# Designing an antibody Fv against a PemK family protein

The target is a PemK family protein from Natrialbaceae.

Target sequence: MASDLERCDVCYGDDPFKGADYSRPWVLISNESQPFQGDQYIALALTTRTWHDGFVRIPDDAWVEGGTPKSSSIVPWSVETIDANDIEFRQGRLETALVDETVATLTEYVS

Starting Fv, numbered sequentially along each chain: VH: QVQLQESGPGLVKPSETLSLTCTVSGYSITSTSRWNWIRQPFGKGLEWMGYIDEDGDTLFNPSLKNRVTISRDTSKNQFSLKLSSVTAADTAVYYCARGVPESIFMYWGQGTTVTVSS VL: DIQMTQSPSSLSASVGDRVTITCRASQDISNKLNWYQQKPGKAPKLLIYYRGVLYSGVPSRFSGSGSGTDYTFTISSLQPEDIATYFCQQAYSDTTTFGGGTKLEIK

Backbone model:
């Protein structure tokens, strides 16, 4: 499970901000150059909430495989380090172009 | 290591209420999931009966909704099925299952057989 | 209510054969289609979800494809341990439904 995960995978796992045992989908944005690759991942949260100006909408055709039950967006400021042991399963995979766009959006907030 | 275990009487008389309990270990039933009951008459297909979710909200199969109640006891980490006014047609194996996300049934109990007979 | 029509209802094949099972939904279910394997006397096991994502530990000989209303489950090279009944399930609606099942036997 953990050894199979890579950038652009969407995984279901604990949200450290929401307290005990709240889980949600996360898109992995880190690559193999990250220290502790395979044990930890840098990720952004997905949300089903109503369109916000800053959210990056996920079109249905951006899923290479899998998906979320309801239409979702990526929250480009929701940066977290996710422990591989907190990932329960992989939900799918997003196209690289969408993930690159989202990382570019994140970079605008921190550069 | 989420585990689900069904328990309850294996024999129920016609017109009575079938009552089953699913005990969940390794995961809290108040954490994000749908907690489902699914049944299978012998040699036949699977029929979803309904769920209770992490907030206590329920949804039932429209073909059964007048007879189905699903409830939970969060202090025991259990959820339960009641099916009223049973007939021989309700004889089946009954499974509990965790749906995550939503209706992907990744975790199942072993199943329990309920026979409706005089 | 979304009807799922699964075919064939039963199938015999030899070890090494390619096996194909189909499911047709009464409406577009947007790839929210799952496949389960059930061995006699056991609970169903998830194999594939959302058309084509293999569940953890599922051998790569199992695959899923399709879109819209028409979905296909394939075993690329049948193994003796694959004797089971297979079910599709639409997870598009909150009122989820299963196909009628396909009993797979080995000659």
């Amino acid at each position: 499970m953990a050894s199979d995960l890579e950038r652009c995978d969407v995984c279901y796992g604990d949200d450290p901000f929401k307290g005990a045992d709240y889980s949600r989908p996360w898109v992995l944005i880190s690559n193999e150059s990250q220290p502790f690759q395979g044990d930890q991942y840098i990720a952004l949260a997905l949300t089903t909430r109503t369109w916000h100006d800053g959210f990056v909408r996920i079109p249905d055709d951006a899923w290479v495989e899998g998906g979320t039950p309801k239409s979702s967006s990526i929250v480009p400021w929701s940066v977290e380090t996710i422990d591989a042991n907190d990932i329960e399963f992989r939900q799918g995979r997003l196209e690289t172009a969408l993930v690159d766009e989202t990382v570019a959006t994140l970079t605008e907030y921190v550069s | 290591q989420v585990q689900l275990q069904e328990s309850g009487p294996g024999l129920v008389k016609p017109s009575e209420t079938l009552s089953l309990t699913c005990t969940v270990s390794g995961y809290s039933i108040t954490s994000t999931s749908r907690w489902n009951w699914i049944r299978q008459p012998f040699g036949k297909g699977l029929e979803w009966m309904g769920y209770i979710d992490e907030d206590g909200d329920t949804l039932f199969n429209p073909s059964l909704k007048n007879r189905v109640t699903i409830s939970r006891d969060t202090s025991k980490n259990q959820f339960s099925l009641k099916l009223s006014s049973v007939t021989a047609a309700d004889t089946a194996v009954y499974y509990c299952a965790r749906g995550v996300p939503e209706s992907i049934f990744m975790y199942w109990g072993q199943g329990t057989t309920v026979t409706v007979s005089s | 209510d979304i009807q799922m029509t699964q075919s064939p209802s039963s199938l015999s094949a030899s070890v090494g054969d390619r096996v194909t099972i189909t499911c047709r939904a009464s409406q577009d279910i947007s790839n929210k289609l799952n496949w389960y394997q059930q061995k006699p006397g056991k609970a169903p096991k998830l194999l594939i979800y959302y058309r084509g994502v293999l569940y953890s530990g599922v051998p790569s000989r199992f695959s899923g494809s399709g879109s819209g209303t028409d979905y296909t489950f394939t075993i690329s090279s049948l193994q003796p341990e694959d004797i089971a009944t297979y079910f599709c399930q639409q997870a598009y609606s909150d009122t989820t439904t299963f196909g009628g099942g396909t009993k797979l036997e080995i000659k």

All structures here are computed, and every gain, loss or tie in binding is a prediction rather than a measurement.

## CDR-H3 and the light-chain loops

Q: The first candidate combines heavy-chain D57→N, heavy-chain M106→A and light-chain K32→Y. D57 has no steady target contact, M106 rests against target F89, and K32 against target P69. How does it compare with the starting design?

A: Predicted affinity falls sharply, and the complex cannot be modelled with confidence. Alanine may leave a gap beside F89, and tyrosine may crowd P69, but this candidate cannot separate the effects. The starting design remains the incumbent.

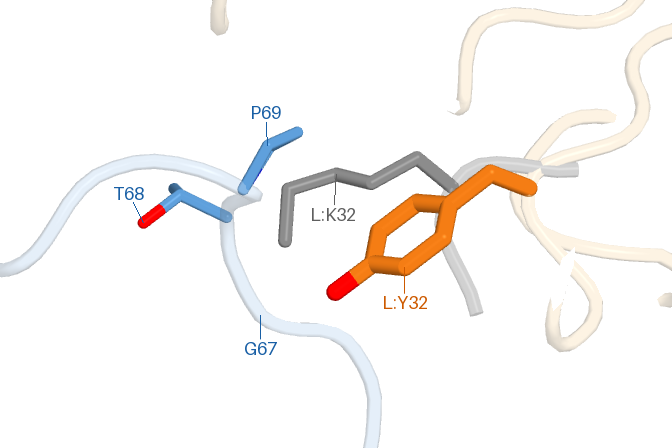
Light-chain K32→Y beside target G67, T68 and P69, with the old side chain in gray, the new one in orange and the target in blue. In every panel, a dashed line is a polar contact in that particular model; the description keeps to bonds found in a majority of the models.

Q: Heavy-chain P101, in CDR-H3, sits against target P69 and F89. What follows from P101→L?

A: Predicted binding is stronger, and this candidate becomes the incumbent. Leucine keeps both contacts and also reaches target Y12 and Q91, although light-chain Y50 loses touch with P69. The longer nonpolar side chain probably fills the space among these residues better than proline's compact ring.

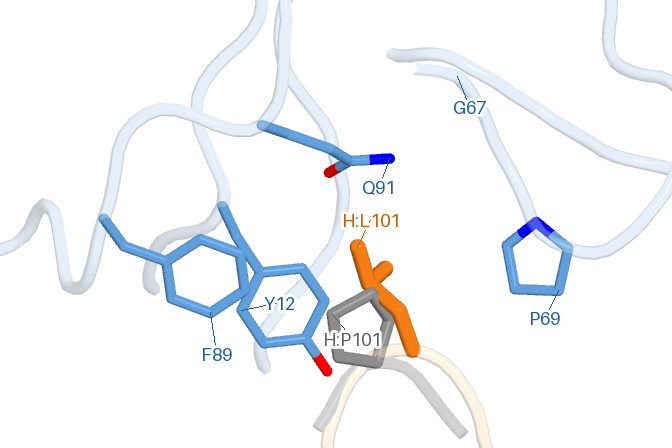
Heavy-chain P101→L with target Y12, G67, P69, F89 and Q91.

Q: Light-chain G52, in CDR-L2, only grazes target E65. What does G52→N do?

A: The change is predicted to be tolerated, with no real gain, and is not kept. Asparagine brushes target V64, E65 and G66, while heavy-chain V100 loses contact with target Y12. Such glancing contacts seem to add little.

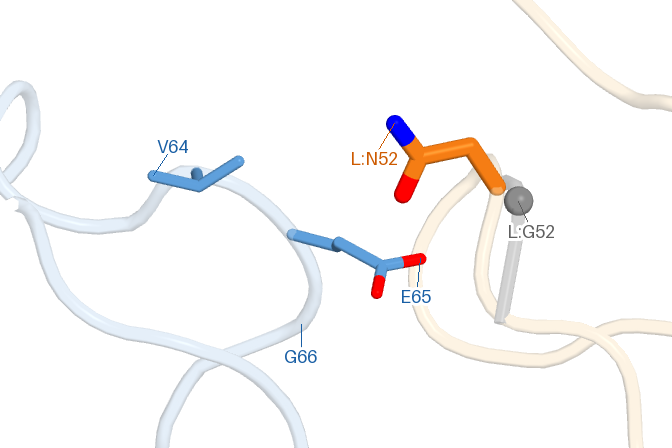
Light-chain G52→N with target V64, E65 and G66.

## Around target D21 and P69

Q: Heavy-chain Y27, in CDR-H1, lightly touches target D21 and S23, and light-chain K32 lies against target P69. How do Y27→K and K32→W fare together?

A: The pair scores far below the incumbent and is dropped. K27 forms a salt bridge with target D14 and hydrogen bonds to S23 and the A20 backbone, while W32 covers target G67, T68 and P69. However, heavy-chain S31 loses its hydrogen bond to the target D21 backbone, and light-chain Y50 loses target T68. The new contacts may come at the cost of better-fitting ones.

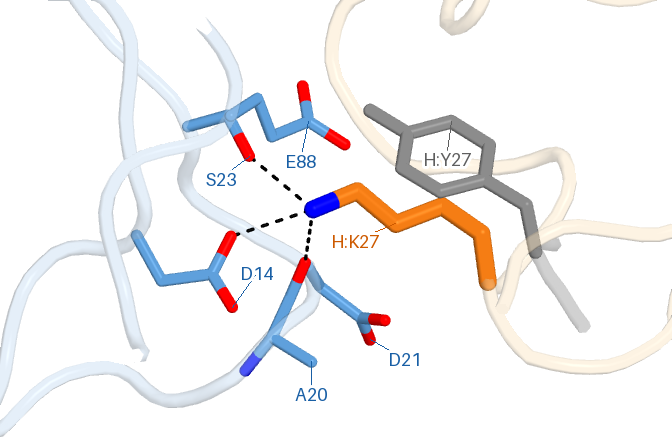
Heavy-chain Y27→K with target D14, A20, D21, S23 and E88.

Q: Consider heavy-chain T32→S and L101→P with light-chain R51→K. T32 skims target Y12 and D21, L101 contacts target Y12, P69, F89 and Q91, and R51 has no steady partner. Which way does the prediction move?

A: Predicted affinity falls, so the incumbent stays. S32 hydrogen-bonds through its backbone to Y12, K51 finds no partner, and light-chain Y50 regains P69. Proline gives up Y12 and Q91, and since this undoes the earlier gain, it is the likeliest cause.

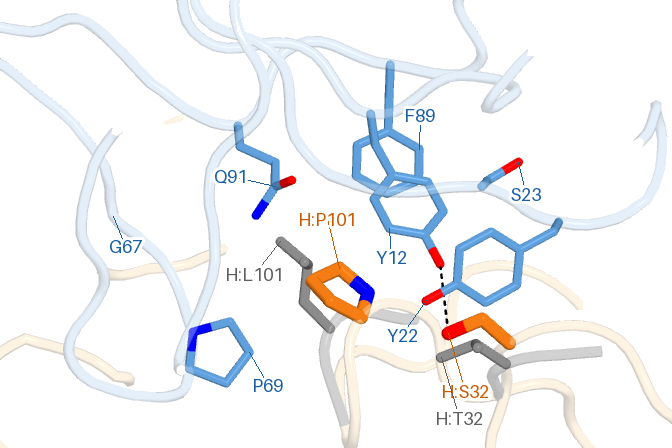
Heavy-chain L101→P and T32→S with target Y12, Y22, S23, G67, P69, F89 and Q91.

Q: Heavy-chain V100 contacts target Y12 and F89, heavy-chain Y107 hydrogen-bonds to target E88, and light-chain Y50 lies along target G66, G67 and T68. What comes of V100→G, Y107→R and Y50→W?

A: The combination is predicted to be severely damaging, and no reliable binding mode emerges. Arginine could in principle pair with E88, but glycine removes a nonpolar side chain and tryptophan adds bulk against the target loop. Any of these changes could be responsible, and none is kept.

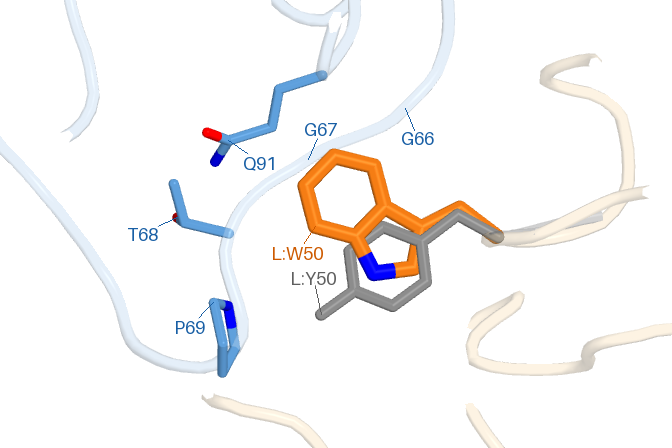
Light-chain Y50→W, laid onto the earlier design's pose, with target G66, G67, T68, P69 and Q91.

## CDR-H2 and the edge of CDR-H3

Q: Heavy-chain D57, in CDR-H2, makes no lasting contact with the target. What does D57→N do alone?

A: Predicted binding is essentially unchanged, and the incumbent stays. Asparagine makes no steady contact either, so the charge here appears unimportant. This points to M106→A, K32→Y or both as the source of the first candidate's loss.

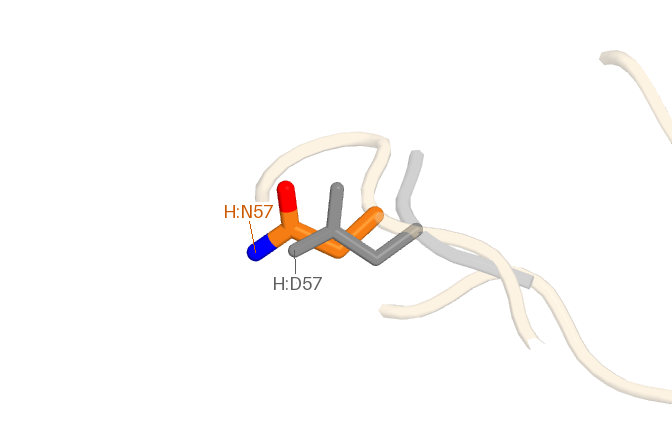
Heavy-chain D57→N, with no target residue near enough to draw.

Q: Heavy-chain S103, in CDR-H3, also lacks a steady partner. What if S103→N accompanies heavy-chain D57→N?

A: The candidate scores level with the incumbent and is set aside. Neither asparagine engages the target, and heavy-chain V100 again loses target Y12. As with light-chain G52→N, losing that contact appears to cost little.

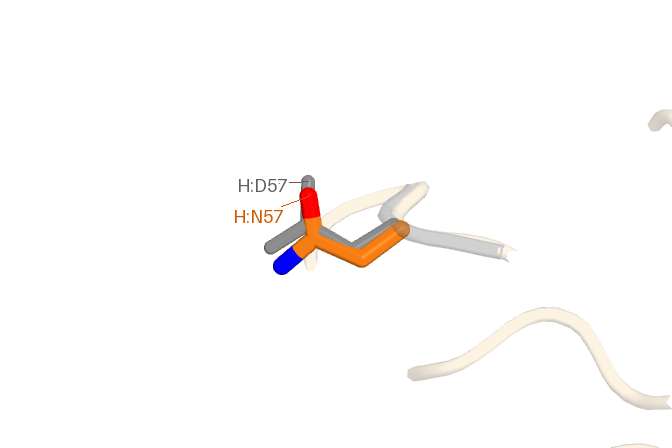
Heavy-chain D57→N, with the target too distant to be drawn.

## The G66–P69 loop and the E88 strand

Q: Light-chain K32, in CDR-L1, rests on target P69. How does K32→W fare alone?

A: Predicted affinity drops steeply, with no trustworthy model of the complex, and lysine stays. This change could by itself account for the loss when it was paired with heavy-chain Y27→K. Aromatic rings often stack well on proline, yet every candidate with one here ranks far lower. The site may need a slender, flexible side chain, or a positive charge on this acidic target.

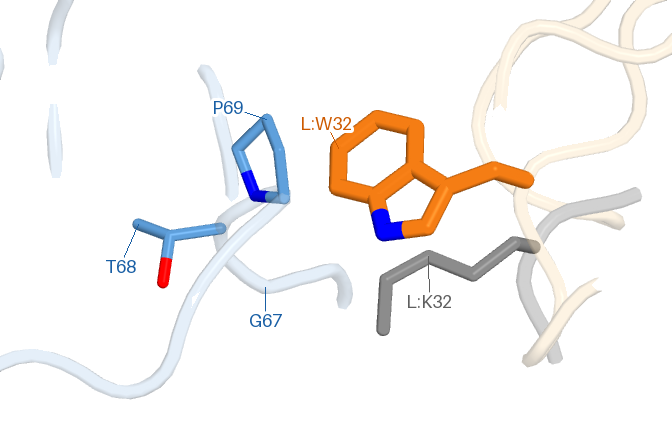
Light-chain K32→W with target G67, T68 and P69.

Q: Heavy-chain Y27 brushes target D21 and S23, while light-chain Y50 covers target G66, G67 and T68. What happens with Y27→L and Y50→L?

A: This candidate ranks far lower, has no dependable placement on the target and is discarded. Glycines leave the backbone exposed, which may suit a flat tyrosine ring better than branched leucine. The change at Y27 could also contribute.

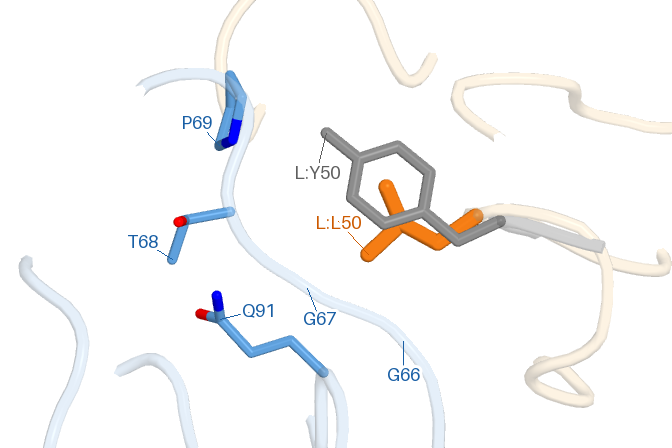
Light-chain Y50→L with target G66, G67, T68, P69 and Q91.

Q: Heavy-chain R98, at the base of CDR-H3, forms a salt bridge with target E88, and light-chain S56 just reaches target M1. What is the effect of R98→Y with S56→G?

A: Predicted binding is much weaker, and the way the Fv docks becomes uncertain. Tyrosine cannot supply the positive charge that pairs with E88, making it the more plausible cause. The incumbent stands.

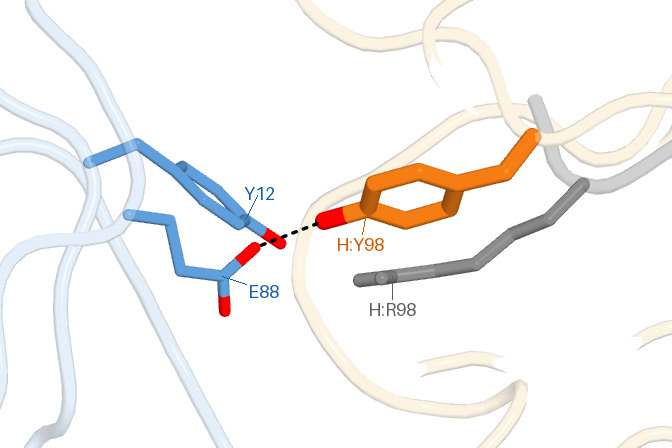
Heavy-chain R98→Y with target Y12 and E88.

Q: What happens when heavy-chain R98, the salt-bridge partner of target E88, undergoes R98→Y alone?

A: Again the candidate scores far below the incumbent, with no credible complex, so arginine stays. The loss does not require light-chain S56→G. The salt bridge probably anchors the interface, though a ring might also distort the base of the loop.

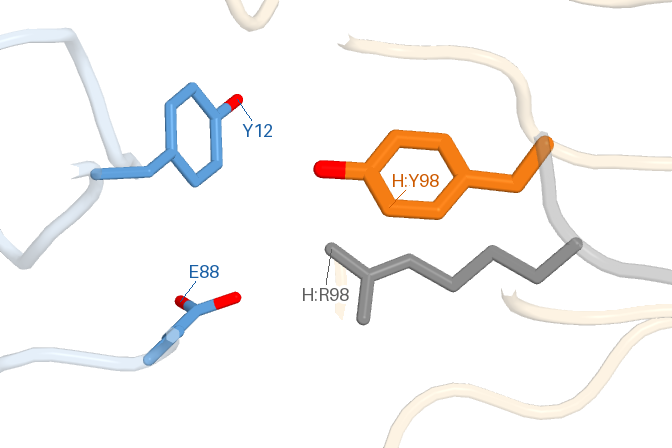
Heavy-chain R98→Y beside target Y12 and E88.

Q: Light-chain framework residue Y49 hydrogen-bonds to the target R90 backbone and leans on Q91. Nearby, Y50 covers target G66 to T68, and S56 grazes target M1. How do Y49→N, Y50→I and S56→L fare?

A: They are predicted to be highly damaging, leave the binding mode unresolved and are not kept. Removing neighbouring rings probably strips away much of the light-chain contact surface. Tryptophan, leucine and isoleucine at position 50 all appear in much lower-ranked candidates, but always alongside other changes.

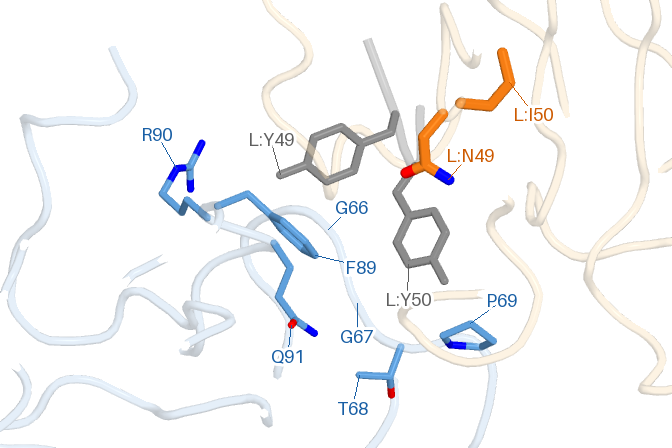
Light-chain Y50→I and Y49→N with target G66, G67, T68, P69, F89, R90 and Q91.

## CDR-H1 and the surface around F89

Q: Heavy-chain S31 touches target D21 and hydrogen-bonds to its backbone, whereas light-chain Y55 and T95 have no steady target contact. What results from S31→G, Y55→R and T95→L?

A: Predicted affinity rises, and the new incumbent carries all three changes. G31 only skims D21, but heavy-chain Y27 now hydrogen-bonds to the D21 backbone, and heavy-chain S28 and T32 bond to D21 through their own backbones. Heavy-chain V100 loses target Y12, and R55 and L95 make no steady contact. Glycine may let CDR-H1 settle around D21, although no candidate isolates it.

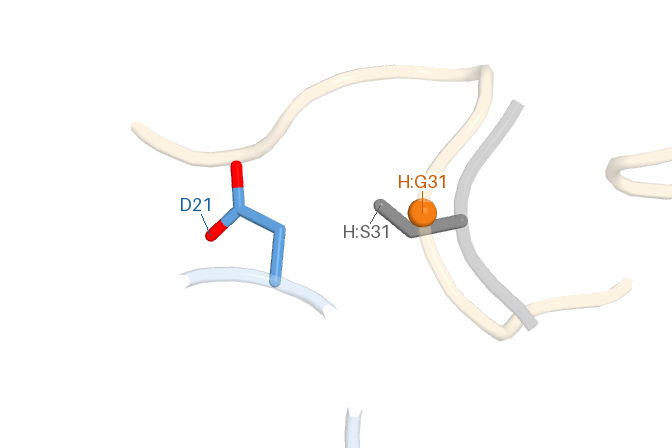
Heavy-chain S31→G with target D21.

Q: Heavy-chain M106, in CDR-H3, presses against target F89. What does M106→I do?

A: It ranks lower, and methionine is retained. Isoleucine still touches F89, so the contacts do not explain the drop. Methionine's long, unbranched chain may fit the ring better, which would also agree with the first candidate's result with alanine.

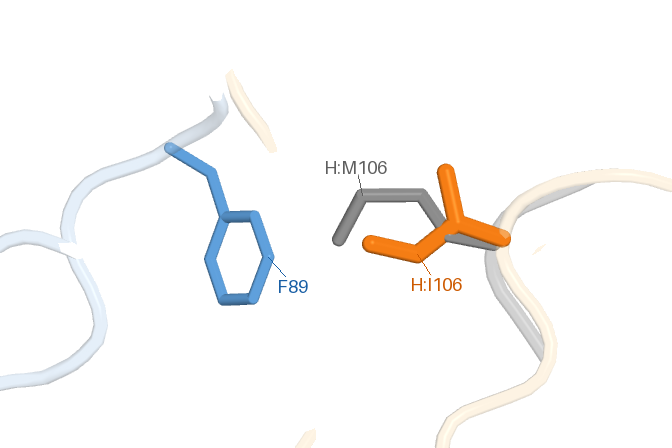
Heavy-chain M106→I with target F89.

Q: Heavy-chain S103 has no steady partner, and light-chain Y49 now contacts target F89 and hydrogen-bonds to the R90 backbone. What do S103→R and Y49→L bring?

A: The pair is predicted to be advantageous, and both changes are kept. R103 only brushes target P69. L49 gives up the hydrogen bond but nestles against F89 and Q91, and light-chain V53 gains contacts with target R90 and Q91. Closer nonpolar packing may be the reason, or arginine's attraction to an acidic target, and the two cannot be separated.

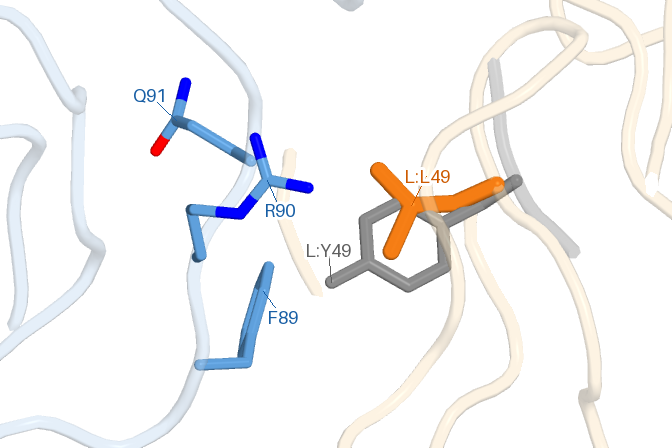
Light-chain Y49→L with target F89, R90 and Q91.

## What the target wants

The best design carries heavy-chain S31→G, P101→L and S103→R, with light-chain Y49→L, Y55→R and T95→L. It ranks far above the start, and its interface is modelled with confidence.

Final sequence: VH: QVQLQESGPGLVKPSETLSLTCTVSGYSITGTSRWNWIRQPFGKGLEWMGYIDEDGDTLFNPSLKNRVTISRDTSKNQFSLKLSSVTAADTAVYYCARGVLERIFMYWGQGTTVTVSS VL: DIQMTQSPSSLSASVGDRVTITCRASQDISNKLNWYQQKPGKAPKLLILYRGVLRSGVPSRFSGSGSGTDYTFTISSLQPEDIATYFCQQAYSDLTTFGGGTKLEIK

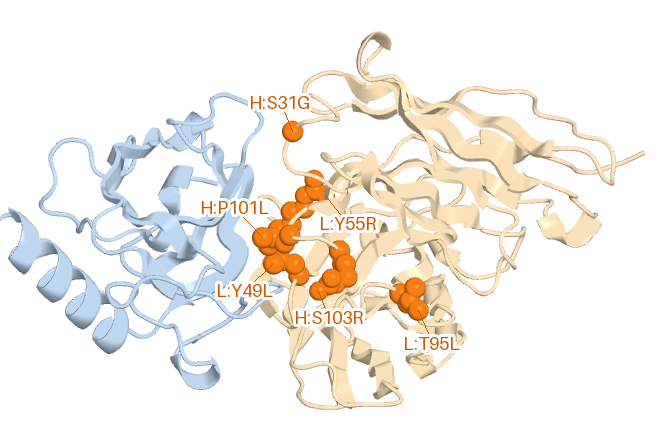
The final complex, with the target pale blue, the binder pale orange and the side chains that differ from the start as orange spheres.

The predictions favor nonpolar side chains around target F89: heavy-chain V100, L101 and M106, and light-chain L49. Leucine at 101, which also reaches target Y12, P69 and Q91, is the only gain shown in isolation. Beside this patch, target E88 pairs with heavy-chain R98 and hydrogen-bonds to heavy-chain Y107, while target K70 pairs with heavy-chain E102.

Along the target's G66–P69 loop, they favor keeping the light-chain Y50 ring and the slender light-chain K32, which hydrogen-bonds to the T68 backbone in the final model. At target D21, they favor a CDR-H1 close enough to form backbone hydrogen bonds, possibly helped by glycine at heavy-chain 31.

They argue against aromatics at light-chain 32, tyrosine at heavy-chain 98, a return to proline at heavy-chain 101, and shorter or branched replacements for heavy-chain M106. Asparagine at light-chain 52 or heavy-chain 57 or 103 brings no predicted benefit.